Side-chain swaps in a nanobody designed against phosphoribosylanthranilate isomerase

The target is phosphoribosylanthranilate isomerase from Bacteroidota: MSLKTFVKISAINNLSDARYCAGMYVNLMGFNLEENQPNYISPEKFGEITSWLSGLEYVGEFENSHPDSILETLKSYPDIKYIEIQEEIHLKMLVNSSYGLILKQNIKDVDDLEDLITKSQSYSDHDVTLHLVSETLHLDDSILEKIKALSEKCQVLLGFGLEANSIENIIEKTKIRGISLQGGDEIKPGLKDFDELADILEALEIDN

The starting nanobody, numbered sequentially like the target, is: EVQLVESGGGLVQAGGSLRLSCVASGILVEYAKLAWYRQPPGNERDWVATILNENIKYADSVKGRFTVSRDNAKNTLYLQMNSLEPEDTATYYCWDKLRRIWGQGTLVTVSS

Here is the predicted structure of the unmutated complex.
Amino acid sequence: MSLKTFVKISAINNLSDARYCAGMYVNLMGFNLEENQPNYISPEKFGEITSWLSGLEYVGEFENSHPDSILETLKSYPDIKYIEIQEEIHLKMLVNSSYGLILKQNIKDVDDLEDLITKSQSYSDHDVTLHLVSETLHLDDSILEKIKALSEKCQVLLGFGLEANSIENIIEKTKIRGISLQGGDEIKPGLKDFDELADILEALEIDN
Amino acid sequence: EVQLVESGGGLVQAGGSLRLSCVASGILVEYAKLAWYRQPPGNERDWVATILNENIKYADSVKGRFTVSRDNAKNTLYLQMNSLEPEDTATYYCWDKLRRIWGQGTLVTVSS
Repeated sequence: MSLKTFVKISAINNLSDARYCAGMYVNLMGFNLEENQPNYISPEKFGEITSWLSGLEYVGEFENSHPDSILETLKSYPDIKYIEIQEEIHLKMLVNSSYGLILKQNIKDVDDLEDLITKSQSYSDHDVTLHLVSETLHLDDSILEKIKALSEKCQVLLGFGLEANSIENIIEKTKIRGISLQGGDEIKPGLKDFDELADILEALEIDN
Repeated sequence: EVQLVESGGGLVQAGGSLRLSCVASGILVEYAKLAWYRQPPGNERDWVATILNENIKYADSVKGRFTVSRDNAKNTLYLQMNSLEPEDTATYYCWDKLRRIWGQGTLVTVSS
């Protein structure tokens, strides 16, 4: 059993959701590792959640921690193999680490997408994967064309505008590597967090 | 489970041709950034080629002789190797850039 695309689940904070997503064969599972954040997952809780899981890999998620602090923190999470950050300037200090690198970018308008396209060769050269999120953009044809242009140069995980009935078409049109779905307790206006995640995963399921 | 399985290696005379296959499971080759690497006996792995969408890059040492392609229906990446030289002798690996997963490799021996 597998999924029709690569799937990362962001901000996992409990065993029940983690087991469901692992049972659906998601590829990456992210945990917030910044102590000063309400969604923080301690090394002890991380171990409790992940001891029940297999077949996937783990992402340490950070908002604005300095790379030195990130690397020190990860000593307490030896099973994590990926770092997700939001501050592009911090990439320089992490590209020679042994970790896979994901750069999470909040896209507010078309100009943000065009800026990423301009930088896309550098992301590709350093094997940085982009994770795109947005609270304001909709996936119209213009936005989809920009995402396609970005995906031609570097790997993209699309983290907004996802619906079960359109997800396969979006993947084909944009050639993205995969998607990211929000876990945890965060609820966006007009969305049921877990029910919509489950509907998308079911639409992507490949039965044998 | 994500797996990459290489095949098609063997013994070939200099000047000959060989096609390698990398069959993937758990990922779709169409959307993945994939690469071919090779490891000559007693040496480190050398980059051979990378493909993402329609963008293909080759190492200078293989340009014009090697061609990467894929068959999305079979979820398979190919490396067509022409005009082989003894220096092309190596174990050839495919690699998924995002998953950071290697296949088991397939040995190519080019006799002079």

All structures and binding outcomes here are computed predictions, not measurements.

The first step is Y31F in CDR1, where the tyrosine rests against target I171 and K175 and hydrogen bonds to E172. The swap greatly weakens the predicted association and is dropped. No reliable binding mode emerges, suggesting that the hydroxyl matters in this background.

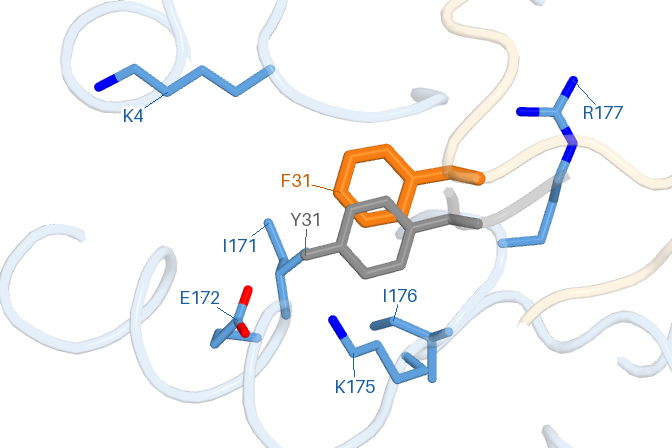
Y31F beside target I171, E172 and K175, with the old side chain gray, the new one orange and target residues blue. In every panel, a dashed line is a polar contact in that particular model; the text goes by what most predictions agree on, which may be fewer bonds.

Step 2 is L52I/D96N/R100I. In CDR2, L52 touches target K153 and C154. In CDR3, D96 pairs with target R177, while R100 lies against Y82 and G100 and bonds to the S98 backbone. The variant loses much of its predicted affinity and is discarded. It has no dependable pose, and the loss cannot be assigned to one swap.

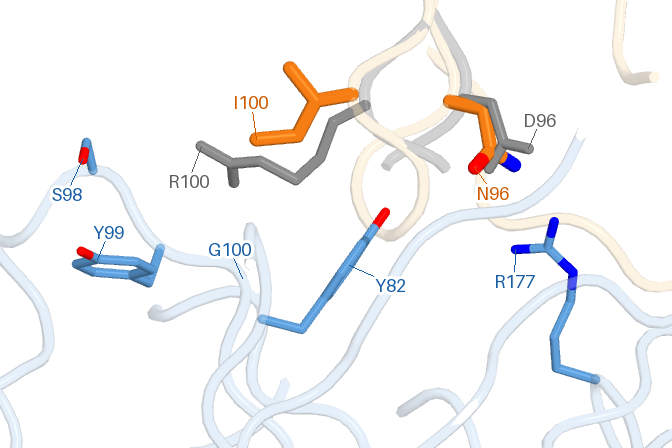
D96N and R100I, overlaid on the parent pose, near target Y82, S98, G100 and R177.

Step 3 is L28T/Y31F/I56E, pairing the same tyrosine swap with changes at L28 (CDR1), which grazes target K4, and I56 (CDR2), which has no steady contact. The binder outperforms the parent sequence in prediction and becomes the new parent. F31 still touches target I171 and K175, T28 and E56 add no contacts, and binder N55 gains a hydrogen bond to the target E152 backbone. The effect of Y31F apparently depends on its companions.

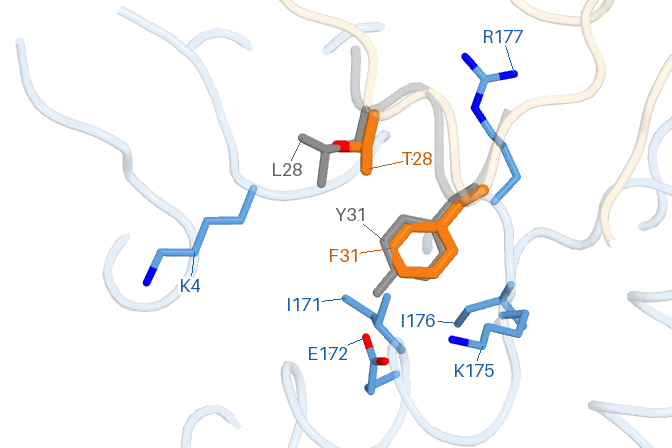
L28T and Y31F beside target K4, I171, E172 and K175.

Step 4, K57E, reverses a CDR2 charge that forms a salt bridge with target D125. The swap improves predicted binding and is kept. The contacts do not explain this, since the glutamate now sits near the like charge of D125.

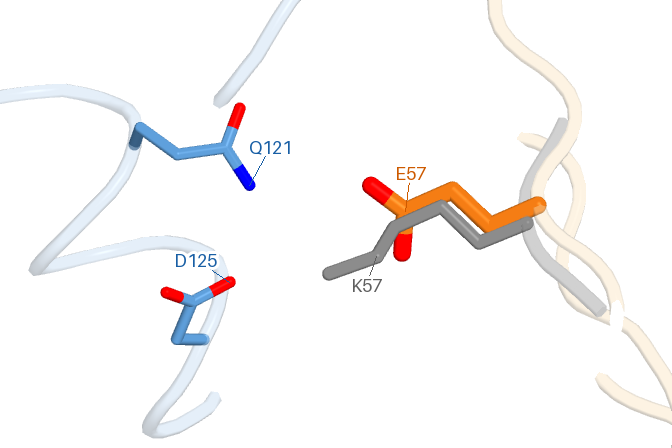
K57E beside target Q121 and D125.

Step 5, E57P, replaces that glutamate near target D125. Predicted affinity is far lower than that of the parent sequence, which stays. No credible complex forms. Since both lysine and glutamate allow docking, proline's backbone constraint is a likelier cause than charge.

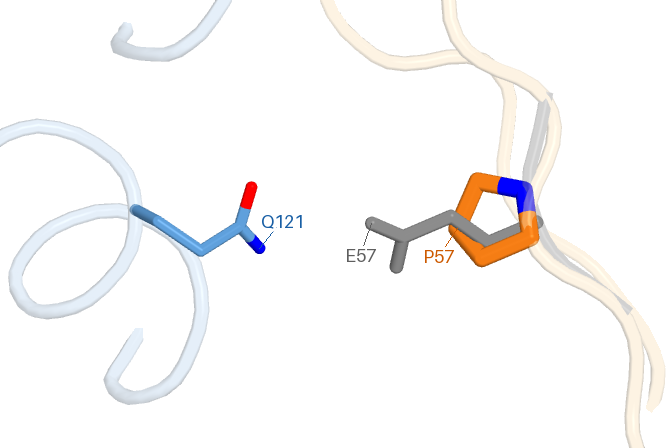
E57P, overlaid on the parent pose, near target Q121.

Step 6, F31W, enlarges the CDR1 ring that now contacts target I171, K175 and R177. The predicted effect on binding is strongly negative, and F31 stays. Tryptophan reaches I171 and K175 but not R177, so the larger ring probably fits this surface poorly.

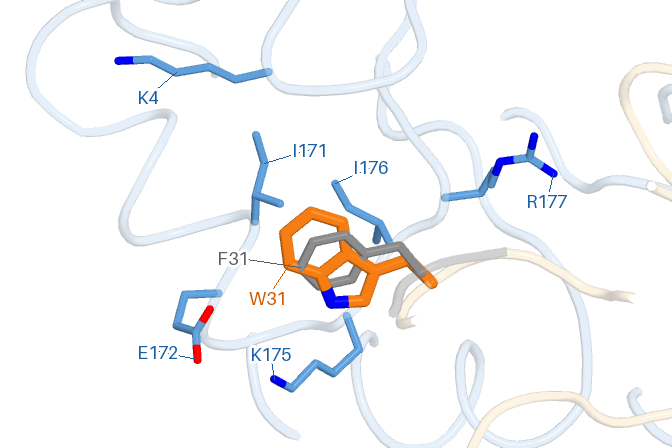
F31W beside target I171, K175 and R177.

Step 7, K97H, changes a CDR3 lysine that lies against target D127 and forms a salt bridge with it. The predicted association is essentially unaltered, and the swap is not adopted. Histidine touches and hydrogen bonds to D127, while binder L52 and N55 gain contacts with target E152. A polar partner for D127 may be enough here.

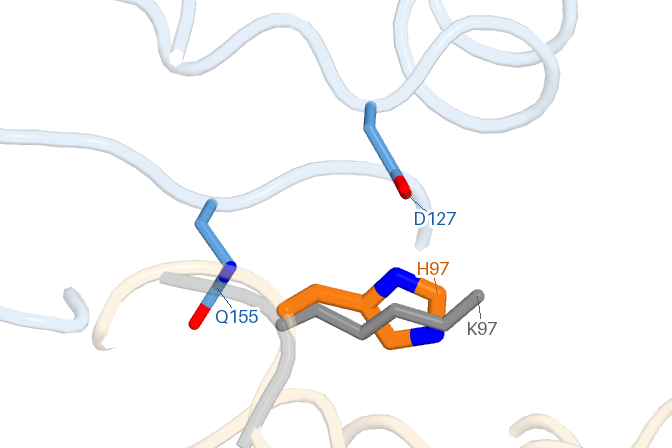
K97H beside target D127 and Q155.

Step 8 is E54G/R99L/R100A. E54 in CDR2 only brushes target E152. R99 in CDR3 touches target F6 and N27, bonds through its backbone to Y82 and sits near the like charge of R177, while R100 engages Y82, G100 and S98. Predicted affinity falls sharply, and the variant is rejected. G54 has no steady contact, L99 retains only F6, and A100 hardly reaches Y82. The lost arginine contacts plausibly outweigh small gains elsewhere, although no swap is isolated.

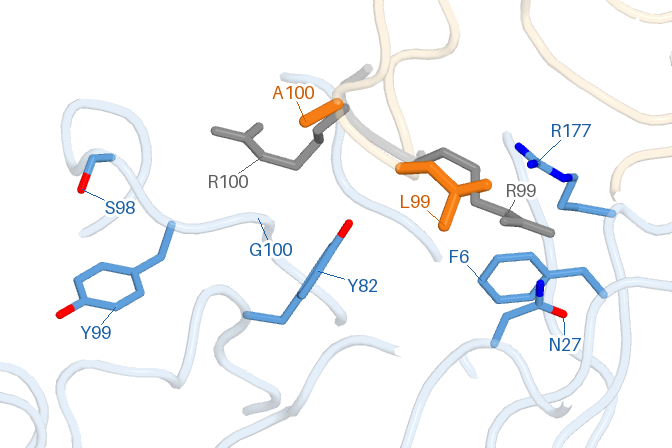
R99L and R100A near target F6, N27, Y82, S98 and G100.

Step 9, V29I, adds a carbon to a CDR1 residue with no lasting target contact. The binder outperforms the parent sequence in prediction, and the swap is carried forward. I29 makes no steady contact either, so it probably acts by shifting the loop. Binder I27 now meets target F6, T28 bonds to the target L3 backbone, and R99 pairs with the target's E57. The binder's own E57 no longer sits near D125, while E30 loses its salt bridge to target K175 and N53 its packing on target E152.

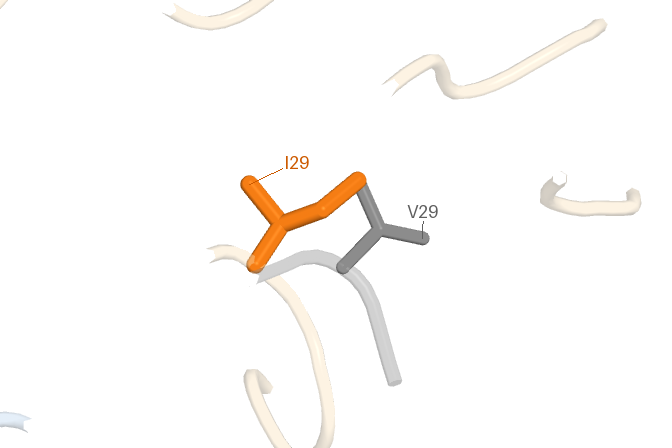
V29I, with no target residue close enough to draw.

Step 10, L52Y, puts a ring in place of the CDR2 leucine against target K153 and C154. The swap impairs predicted binding and is not kept. Tyrosine touches the whole target stretch from S151 to Q155 and bonds to the S151 and C154 backbones. Other contacts appear too, but binder I27, T28 and N53 lose their holds on target F6, L3 and S151, respectively. The bulkier residue may displace the binder.

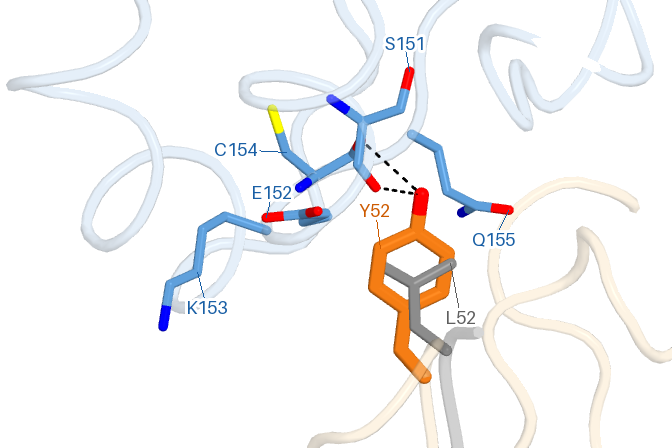
L52Y beside target S151 through Q155.

Step 11 tries L52I alone at the same contact with target K153 and C154. Predicted affinity is much lower, so leucine stays. The variant has no reliable pose despite its unchanged size, which suggests that the position of the side-chain branch matters.

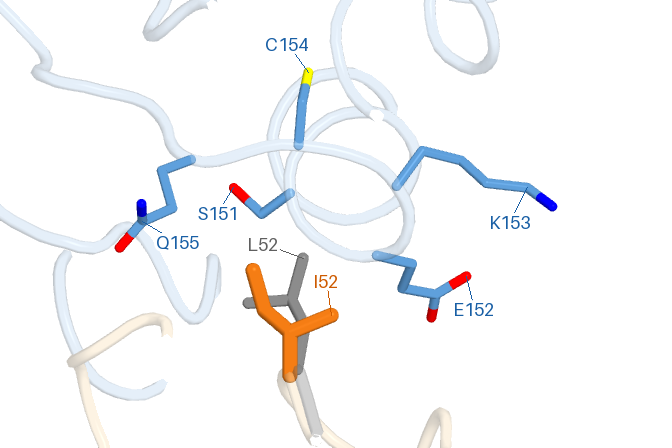
L52I, overlaid on the parent pose, near target K153 and C154.

Step 12, L52G, removes that side chain altogether. The predicted effect is strongly negative, and the swap is dropped. No convincing complex results. With larger, smaller and differently branched residues all worse, this site seems to need leucine's particular shape.

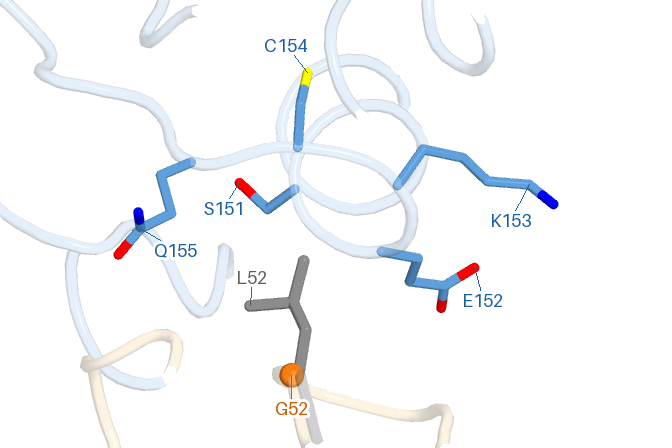
L52G, overlaid on the parent pose, near target K153 and C154.

Step 13, D96G, removes the CDR3 carboxylate paired with target R177. The predicted association is greatly weakened, and D96 is retained. The binder finds no dependable pose. Loss of the salt bridge is the likely cause, consistent with step 2, though glycine may also loosen the loop.

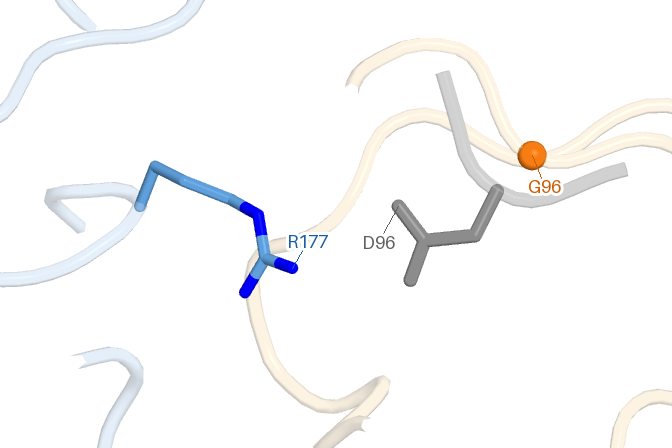
D96G near target R177.

Step 14, K33R, changes a CDR1 lysine that hydrogen bonds to the side chain and backbone of target S124, pairs with D127, and both touches Q155 and bonds to it through its own backbone. The variant loses much of its predicted affinity and is discarded. It fails to dock convincingly despite keeping the charge, so this polar network probably needs lysine's compact tip.

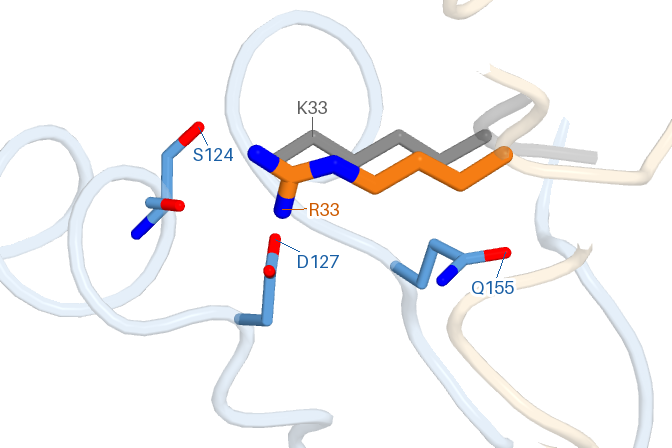
K33R, overlaid on the parent pose, near target S124, D127 and Q155.

Step 15 is K33L/N53Y/L98F. Besides that lysine, it changes N53 (CDR2), which bonds to the target S151 backbone and touches K175, and L98 (CDR3), which nestles against target F6, T129 and R177 and bonds through its backbone to Y82. The binder is predicted to fall far below the parent sequence, which stays. No reliable pose remains. Lost polar bonds and added bulk could both contribute.

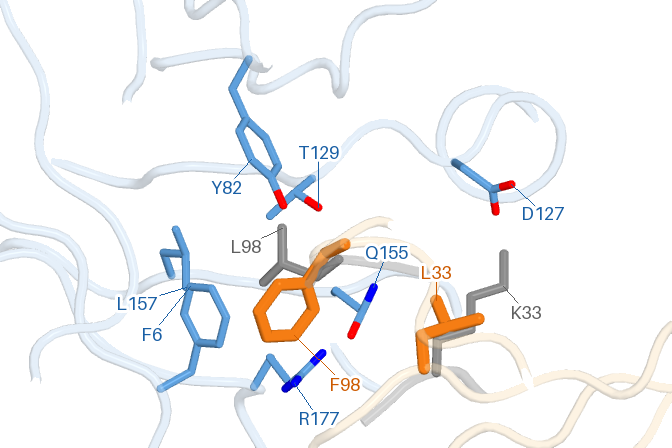
K33L and L98F, overlaid on the parent pose, near target F6, D127, T129 and Q155.

Step 16, T28L, restores the original CDR1 residue where threonine now bonds to the target L3 backbone. The swap severely impairs predicted binding and is rejected. As in step 1, a binder carrying both L28 and F31 has no credible pose, suggesting that the small polar threonine helps seat the F31 version of this loop.

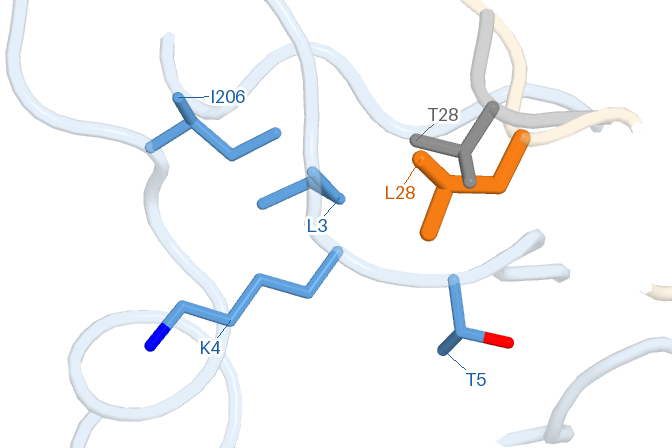
T28L, overlaid on the parent pose, near target L3 and K4.

Step 17, A32E, adds an acid in CDR1 where alanine rests against target R177. Predicted affinity is far lower, and alanine stays. E32 forms a salt bridge with R177, but binder D96 loses its own, and the I27 and T28 contacts disappear despite new ones at L52 and E57. The two acids probably compete for one arginine.

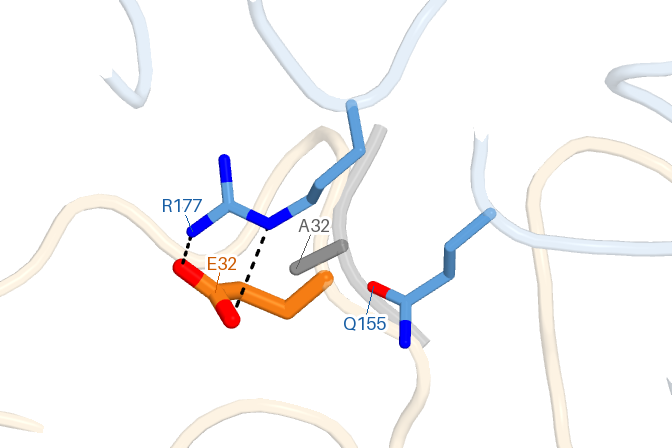
A32E beside target Q155 and R177.

The best design is the one from step 9. It carries L28T/V29I/Y31F/I56E/K57E, has a confidently modeled interface and is predicted to bind far better than the start: EVQLVESGGGLVQAGGSLRLSCVASGITIEFAKLAWYRQPPGNERDWVATILNENEEYADSVKGRFTVSRDNAKNTLYLQMNSLEPEDTATYYCWDKLRRIWGQGTLVTVSS

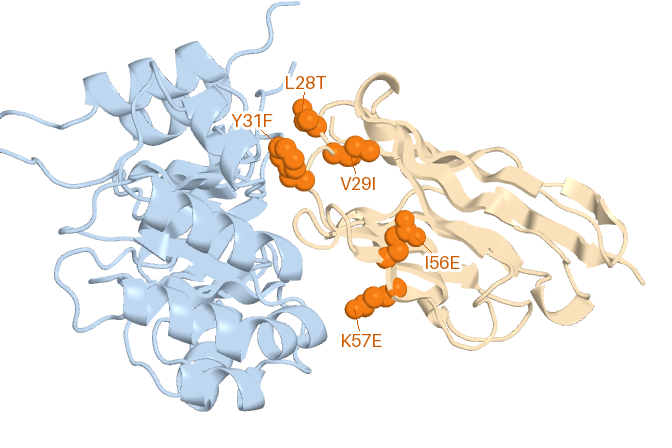
The final complex, with the target pale blue, the binder pale orange and the changed side chains as orange spheres.

Against this target, the predictions favor lysine at binder position 33 for target S124, D127 and Q155, aspartate at 96 with a small neighbor at 32 for target R177, and leucine at 52 for target K153 and C154. In CDR1 they favor phenylalanine at 31 against target I171 and K175, provided threonine occupies 28, with isoleucine at 29. Position 97 accepts lysine or histidine opposite target D127, and glutamate does best at 57 for unclear reasons. Binder N53, L98, R99 and R100 also carry the interface and appear worth keeping, although they are changed only in combinations. The predictions disfavor larger side chains at 31, 33 and 52, an acid at 32 and proline at 57, and a new hydrogen bond or salt bridge is no gain when it displaces established contacts.